# Reshaping a nanobody against a bacterial DUF2442 protein

The surface this nanobody covers on its target, a bacterial DUF2442 domain-containing protein, is made of short helical turns, loops and neighboring strands. The binder meets it with its CDR loops and part of its framework.

Target sequence: MNPRVKAVKARDDYKLEITFSNGEVGMYDCSPLLNFGVFTELKDKIYFQQARAAHGTVVWPHEQDICPDTSYLDSVKIKKSPNKSLQRTGTKSRASTEFCRSAK

Starting nanobody: QVQLVESGGGLVQAGGSLRLSCAASGSDSPILAMGWYRQAPGKQRDFLAVITRQGLTAYADSVKGRFTISRDNAKNTAYLQMNSLKVEDTAVYYCAADDSSNTEPNYWGQGTQVTVSS

A model of the two together, with the target as the first chain:
Amino acid sequence: MNPRVKAVKARDDYKLEITFSNGEVGMYDCSPLLNFGVFTELKDKIYFQQARAAHGTVVWPHEQDICPDTSYLDSVKIKKSPNKSLQRTGTKSRASTEFCRSAK
Amino acid sequence: QVQLVESGGGLVQAGGSLRLSCAASGSDSPILAMGWYRQAPGKQRDFLAVITRQGLTAYADSVKGRFTISRDNAKNTAYLQMNSLKVEDTAVYYCAADDSSNTEPNYWGQGTQVTVSS
């Protein structure tokens, strides 16, 4: 089972503090997304603050959603507390399969 | 200055799959986001997907579940895996990249044609 977004806290500088189902917490910068498609609405800081965790992803009221790439997460964050269980990380689930996903 | 080169386009039957690649070169600073758009004849350019260097991903509703964006940071390359293709997916597909400090993507590729036949 891949780690999923369990909680999110939006900051006033377009960053998200994301807590994952495995307990890790990461700080993610949404500024690079703000020029792409429907995510330009997130430039409104009041609207940005309405981010919430849902179905393993981060969502906003007008159906924008984003999630961390699980392959990147496995390779960068889990290595601190060698969750020797796994593995691994950018090695198994092909990079392509683990976009952000709800529900497992 | 960053140059983006798309590859992987072509002709495919409906229900089929294609994987597009976008290789970035020439950057002396990190490319913070890479994304994909498409433009069909007579239509405006539509956003499809974006991935940041930190691994955040986002998709347009029209392609969720069928398209997957991914990124190889070591190669500075983004990929778009397109499954369950429909005739309506026929378009020129463009890669875009953002270096963090402007109001629209800084860099665009030349585009690669994807044609889905019924």
């Amino acid at each position: 089972m891949n780690p999923r977004v369990k909680a999110v806290k939006a900051r006033d500088d377009y960053k998200l503090e994301i807590t994952f189902s495995n307990g890790e917490v990461g700080m993610y910068d949404c500024s690079p997304l703000l020029n792409f498609g429907v995510f330009t609405e997130l430039k409104d800081k009041i609207y940005f603050q309405q981010a919430r965790a849902a179905h393993g992803t981060v969502v906003w009221p007008h159906e924008q959603d984003i999630c961390p790439d699980t392959s990147y997460l496995d390779s960068v964050k889990i290595k601190k507390s060698p969750n020797k269980s796994l593995q691994r990380t950018g090695t198994k689930s092909r990079a392509s399969t683990e976009f952000c996903r709800s529900a497992k | 200055q960053v140059q983006l080169v798309e590859s992987g386009g072509g002709l495919v039957q409906a229900g089929g799959s294609l994987r597009l690649s976008c290789a970035a070169s020439g950057s002396d600073s990190p490319i913070l986001a890479m994304g994909w758009y498409r433009q069909a004849p007579g239509k405006q350019r539509d956003f499809l997907a974006v991935i940041t260097r930190q691994g955040l991903t986002a998709y347009a509703d029209s392609v969720k579940g069928r398209f997957t964006i991914s990124r190889d940071n070591a190669k500075n390359t983004a990929y778009l895996q397109m499954n369950s293709l429909k005739v309506e997916d026929t378009a020129v597909y463009y890669c875009a990249a953002d270096d963090s400090s402007n109001t629209e993507p800084n860099y665009w590729g030349q585009g690669t044609q994807v044609t889905v036949s019924s």

Everything said here about structure and binding comes from computed predictions, not measurements. Each trial alters the binder and is compared with the parent sequence, the best design so far. Residues are numbered sequentially along each chain, not by an antibody scheme.

## Trial 1: Gly35

Aspartate in place of Gly35 is expected to weaken binding greatly. This CDR1 glycine just grazes target Phe36, and the variant finds no reliable pose, plausibly because a charge sits badly beside that nonpolar ring.

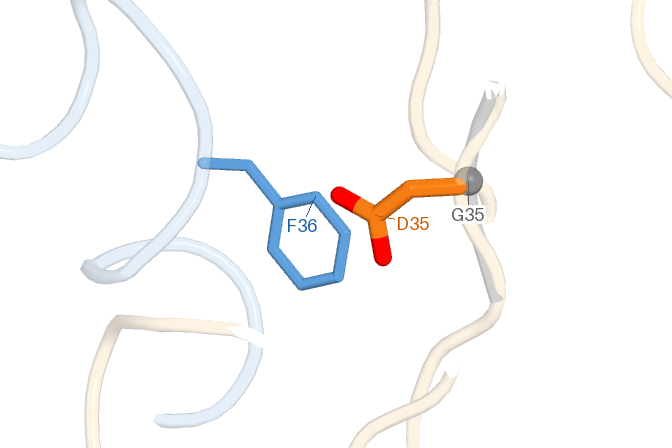
Aspartate (orange) in place of Gly35 (gray), overlaid on the parent pose, with target Phe36 (blue). In every panel, a dashed line is a polar contact in that particular model; a bond that most other predictions lack is treated as absent in the text.

## Trial 2: Tyr59 and Thr103

For phenylalanine in place of Tyr59 and aspartate in place of Thr103, predicted affinity holds about steady, so neither is kept. Position 59 makes no lasting contact either way, and position 103 still only brushes target Asn35 and Lys43.

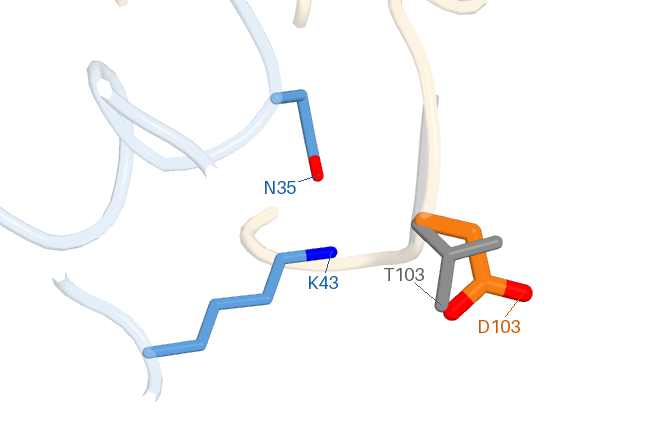
Aspartate in place of Thr103, with target Asn35 and Lys43.

## Trial 3: Asp98

The variant with serine in place of Asp98 is predicted to bind about as strongly, and the parent sequence stays. This CDR3 position loses its hydrogen bond to target Asn35 and its contact with target Phe36, which suggests both are dispensable.

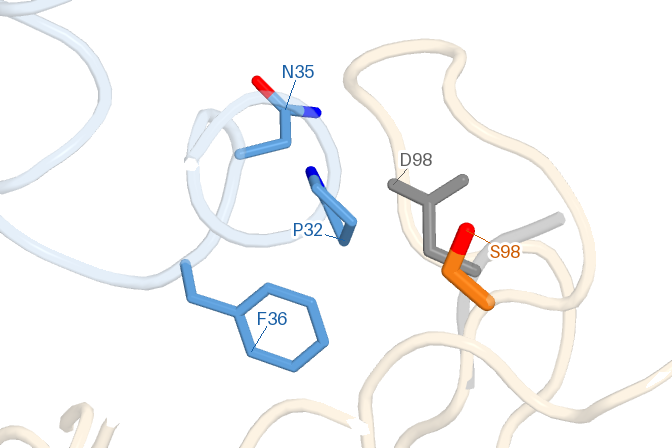
Serine in place of Asp98, with target Pro32, Asn35 and Phe36.

## Trial 4: Thr57

Modelled binding with phenylalanine in place of Thr57 is stronger. This CDR2 position keeps its backbone pairing with target Cys67 and trades a side-chain hydrogen bond for packing against target Cys67, Asp69, Thr97 and Cys100. The ring likely buries more surface, and it joins the parent sequence.

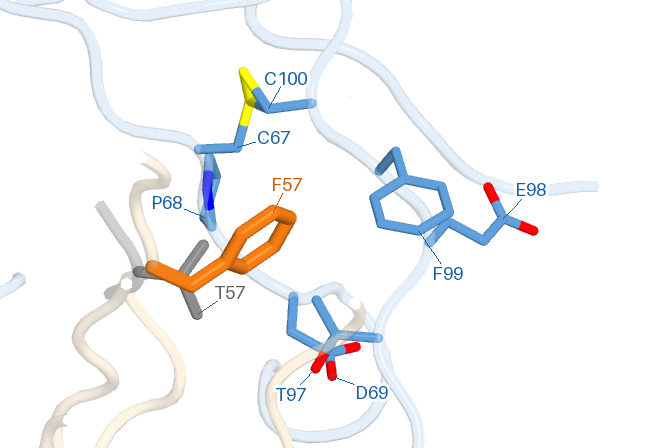
Phenylalanine in place of Thr57, with target Cys67, Asp69, Thr97 and Cys100.

## Trial 5: Val50

With isoleucine in place of Val50, the binder's predicted hold loosens sharply. This CDR2 residue keeps target Phe36 but loses target Leu33, and the pose shifts, parting binder Phe47 from target Phe36 and binder Arg71 from target Tyr72. There seems to be no room for an extra carbon.

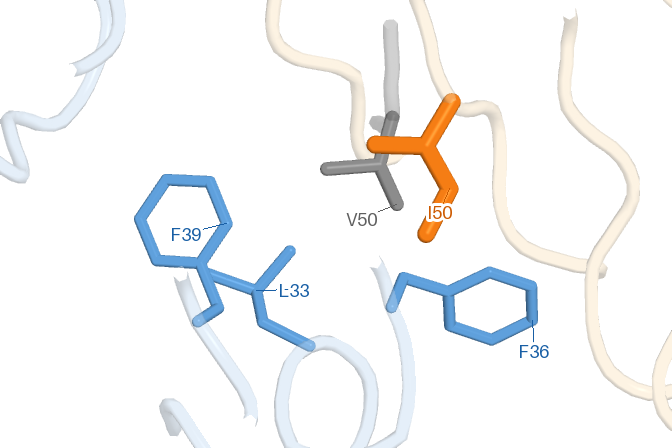
Isoleucine in place of Val50, with target Leu33, Phe36 and Phe39.

## Trial 6: Leu56

Threonine in place of Leu56 is expected to weaken binding severely. The CDR2 leucine nestles among target Tyr28, Cys30, Leu33, Ile66 and Pro68. Shorter and more polar, threonine probably cannot fill this hydrophobic pocket, and no convincing pose emerges.

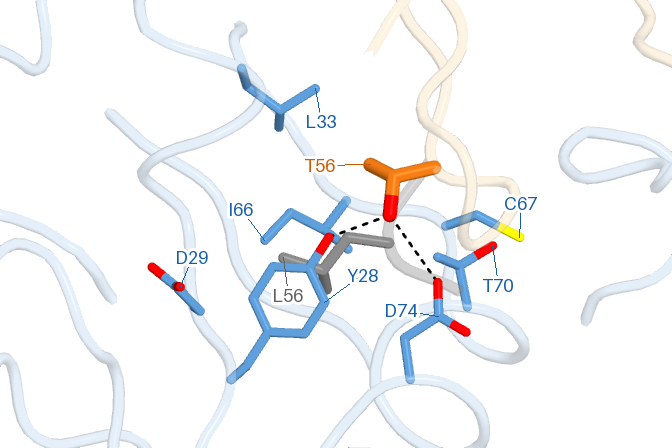
Threonine in place of Leu56, with target Tyr28, Leu33 and Ile66.

## Trial 7: Ala33 and Tyr59

For arginine in place of Ala33 and phenylalanine in place of Tyr59, computed affinity declines steeply, with no dependable pose. The small CDR1 alanine rests against target Pro32 and Phe36. Crowding by arginine is the likelier cause, since binder Phe59 was tolerated in trial 2.

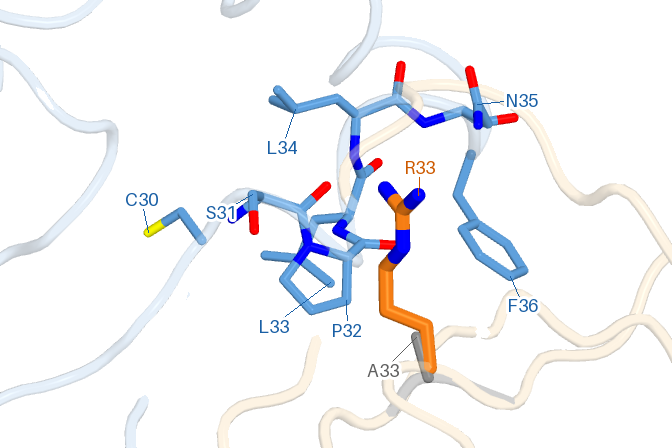
Arginine in place of Ala33, overlaid on the parent pose, with target Pro32 and Phe36.

## Trial 8: Phe57

The variant with tyrosine in place of Phe57 is predicted to bind about as well, so phenylalanine stays. The ring loses target Thr97 but still covers target Cys67, Asp69 and Cys100. Its hydroxyl apparently adds nothing.

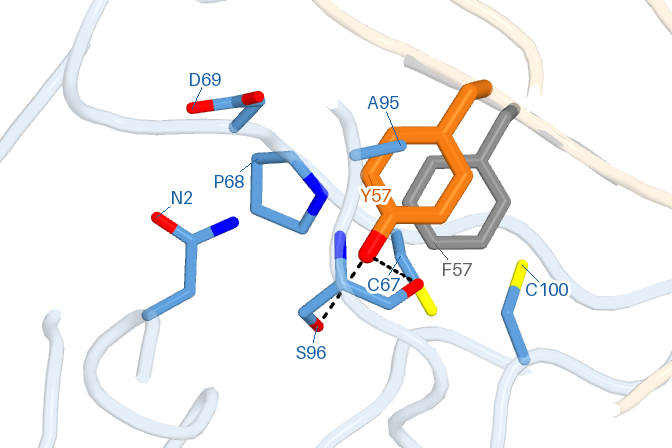
Tyrosine in place of Phe57, with target Cys67, Asp69 and Cys100.

## Trial 9: Ala33 and Ala96

Predicted binding with phenylalanine in place of Ala33 and tryptophan in place of Ala96 is far weaker, and the pose becomes uncertain. Both alanines border target Phe36, so either large ring could take up the space it needs.

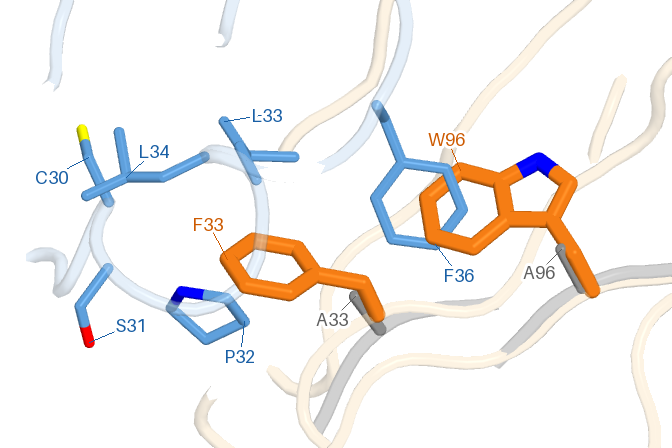
Phenylalanine and tryptophan in place of Ala33 and Ala96, overlaid on the parent pose, with target Pro32 and Phe36.

## Trial 10: Phe57

With tryptophan in place of Phe57, the modelled hold loosens. The backbone pairing survives, the ring exchanges target Thr97 for target Ala95, and binder Lys64 reaches target Ser102. These contacts do not explain the decline, though the bigger ring may fit less well.

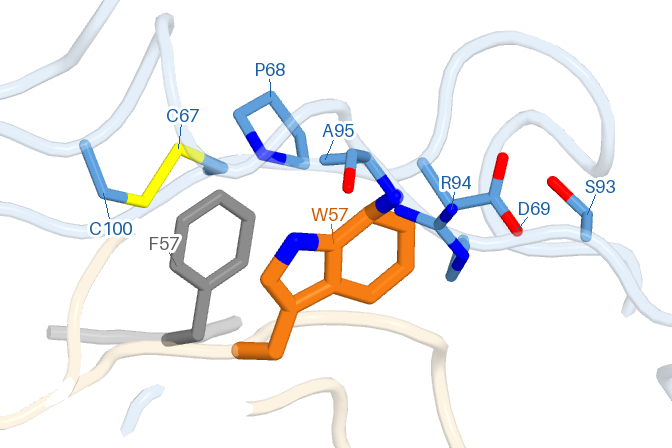
Tryptophan in place of Phe57, with target Cys67, Asp69, Ala95 and Cys100.

## Trial 11: Phe57 and Asn106

Threonine in place of Phe57, with leucine in place of Asn106, is expected to weaken binding. The CDR3 leucine gains contact with target Asn35 and Phe36, but the ring's packing disappears, as do hydrogen bonds from binder Arg71 and Asp98. Undoing trial 4 could account for the result.

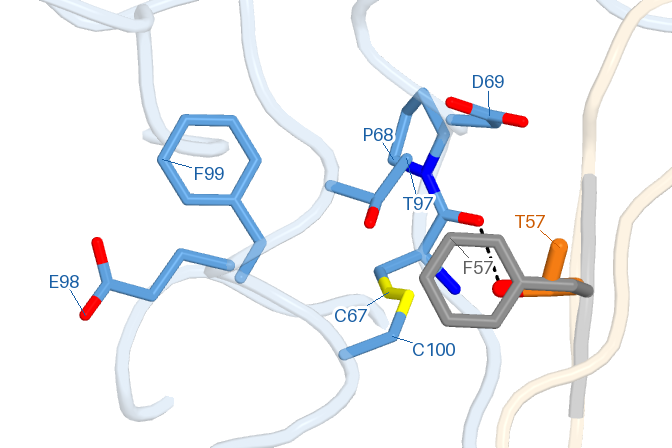
Threonine in place of Phe57, with target Cys67, Asp69 and Cys100.

## Trial 12: Leu56

For asparagine in place of Leu56, predicted affinity drops sharply, and no trustworthy pose appears. Asparagine is close to leucine in size but polar, reinforcing the idea that this pocket needs a hydrophobic occupant.

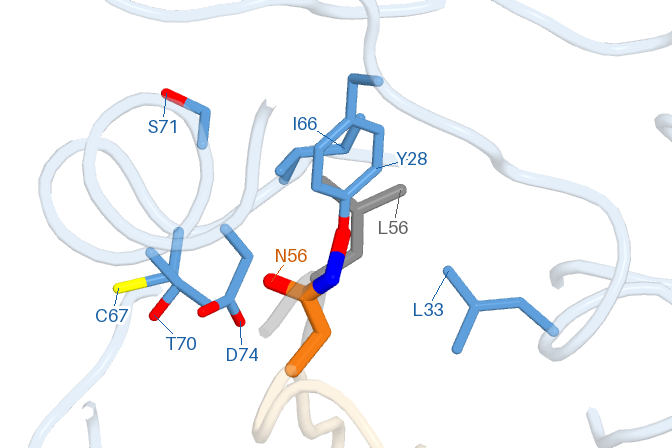
Asparagine in place of Leu56, with target Tyr28, Leu33 and Ile66.

## Trial 13: Phe57

The variant with valine in place of Phe57 is predicted to bind less strongly. Valine retains target Cys67 and Cys100 but misses target Asp69 and Thr97, suggesting that reach matters as well as hydrophobicity.

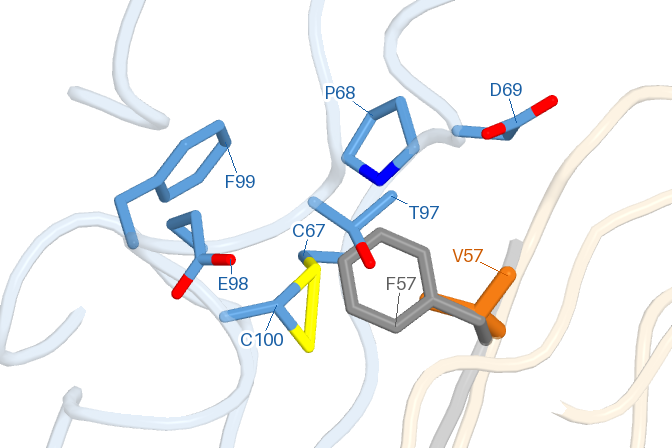
Valine in place of Phe57, with target Cys67, Asp69, Thr97 and Cys100.

## Trial 14: Val50 and Gly55

Computed binding with alanine in place of Val50 and leucine in place of Gly55 is much weaker. The leucine keeps glycine's backbone bond to target Asp69 and leans on that residue, while binder Arg71 loses its hydrogen bond. Alanine loses target Leu33, as isoleucine did, making it a suspect, though neither substitution is tested alone.

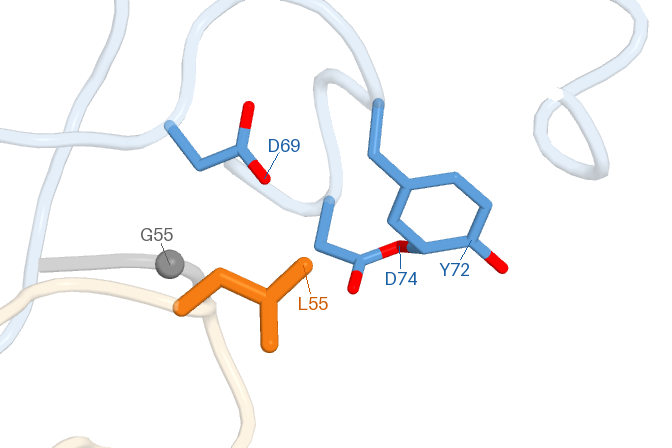
Leucine in place of Gly55, with target Asp69, Tyr72 and Asp74.

## Trial 15: Gly55 and Phe57

With phenylalanine in place of Gly55 and tryptophan in place of Phe57, the predicted hold loosens. The new phenylalanine lies against target Asp69, Ser71 and Tyr72, and tryptophan hydrogen-bonds to the backbone of target Glu98, while binder Arg71 lets go of target Tyr72. Tryptophan alone already fared worse, so position 55 may be blameless.

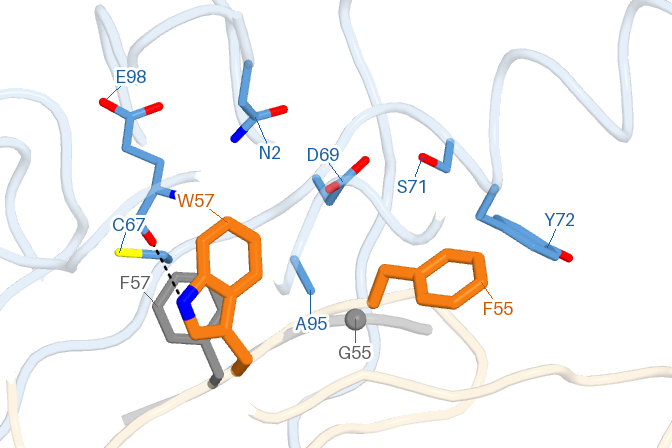
Phenylalanine and tryptophan in place of Gly55 and Phe57, with target Asp69, Tyr72 and Glu98.

## Trial 16: Pro105

Glutamate in place of Pro105 is expected to improve binding, and it enters the parent sequence. The CDR3 proline has no stable contact at this stage, and glutamate merely skims target Asn35, while binder Gln54 and Asp98 shed contacts. The contacts leave the gain unexplained, though removing proline may free the loop.

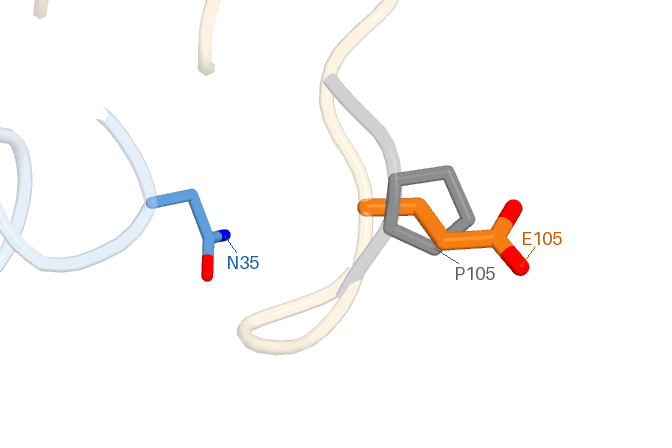
Glutamate in place of Pro105, with target Asn35.

## Trial 17: Gln54

For arginine in place of Gln54, modelled affinity falls steeply. The CDR2 glutamine hydrogen-bonds to the backbone of target Asp29 and rests against target Tyr28 and Val76. Arginine only grazes target Tyr28, Tyr72 and Ser75, and binder Arg71 loses its hydrogen bond. Added packing by binder Leu56 and Asp98 apparently cannot compensate.

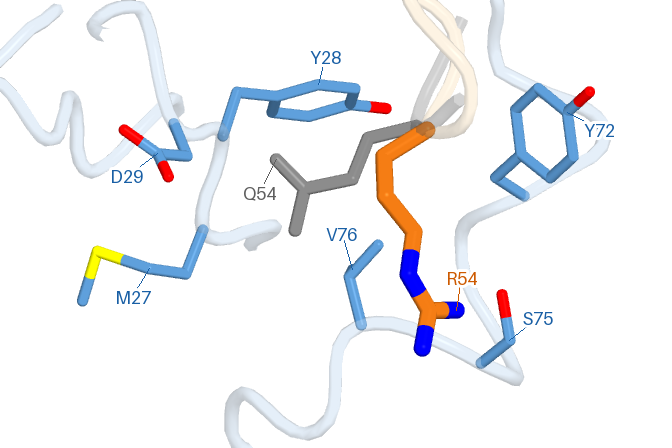
Arginine in place of Gln54, with target Tyr28, Asp29, Tyr72 and Ser75.

## Trial 18: Gly55 and Asn102

The variant with arginine in place of Gly55 and glycine in place of Asn102 is predicted to bind more strongly, and both are kept. Arginine preserves the backbone bond to target Asp69 and lies against that oppositely charged residue. Where asparagine had no lasting contact, the glycine's backbone hydrogen-bonds to target Ser31 and Asn35, perhaps helped by added flexibility in CDR3.

Binder Gln54 also regains a bond to the backbone of target Met27, while binder Arg71 loses its bond to target Tyr72, which therefore seems inessential. Either substitution, or both, could drive the gain.

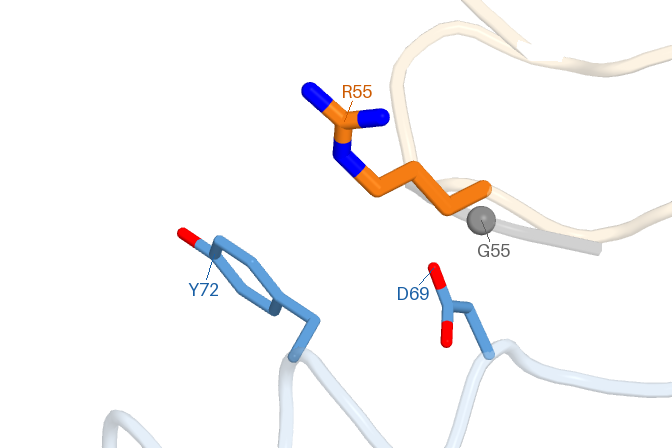
Arginine in place of Gly55, with target Asp69 and Tyr72.

## What this target wants

The best design carries Arg55, Phe57, Gly102 and Glu105. It has a confidently modelled interface and is predicted to bind far better than the starting nanobody.

Final sequence: QVQLVESGGGLVQAGGSLRLSCAASGSDSPILAMGWYRQAPGKQRDFLAVITRQRLFAYADSVKGRFTISRDNAKNTAYLQMNSLKVEDTAVYYCAADDSSGTEENYWGQGTQVTVSS

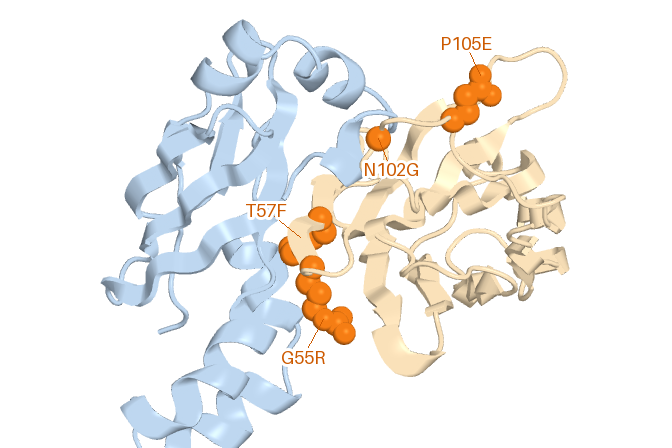
The final complex, with the target pale blue, the binder pale orange and the substituted side chains as orange spheres.

The predictions favor an interface anchored by CDR2. Binder Leu56 supplies a hydrophobic plug beside target Tyr28, Ile66 and Pro68, and binder Gln54 offers an amide to the target's backbone. Binder positions 55 and 57 pair their backbones with target Asp69 and Cys67. Position 55 can accommodate arginine, and 57 does best with a single aromatic ring, phenylalanine or tyrosine.

Around target Phe36, the models favor keeping the binder's Ala33, Gly35 and Ala96 small and its Val50 unchanged, although some of that evidence comes from paired substitutions. Further along, CDR3 is more forgiving: it does well with glutamate at 105 and, alongside Arg55, glycine at 102. The changes to avoid, by these predictions, are bulk or charge at the small positions facing target Phe36, polar residues at binder position 56, and arginine at binder position 54.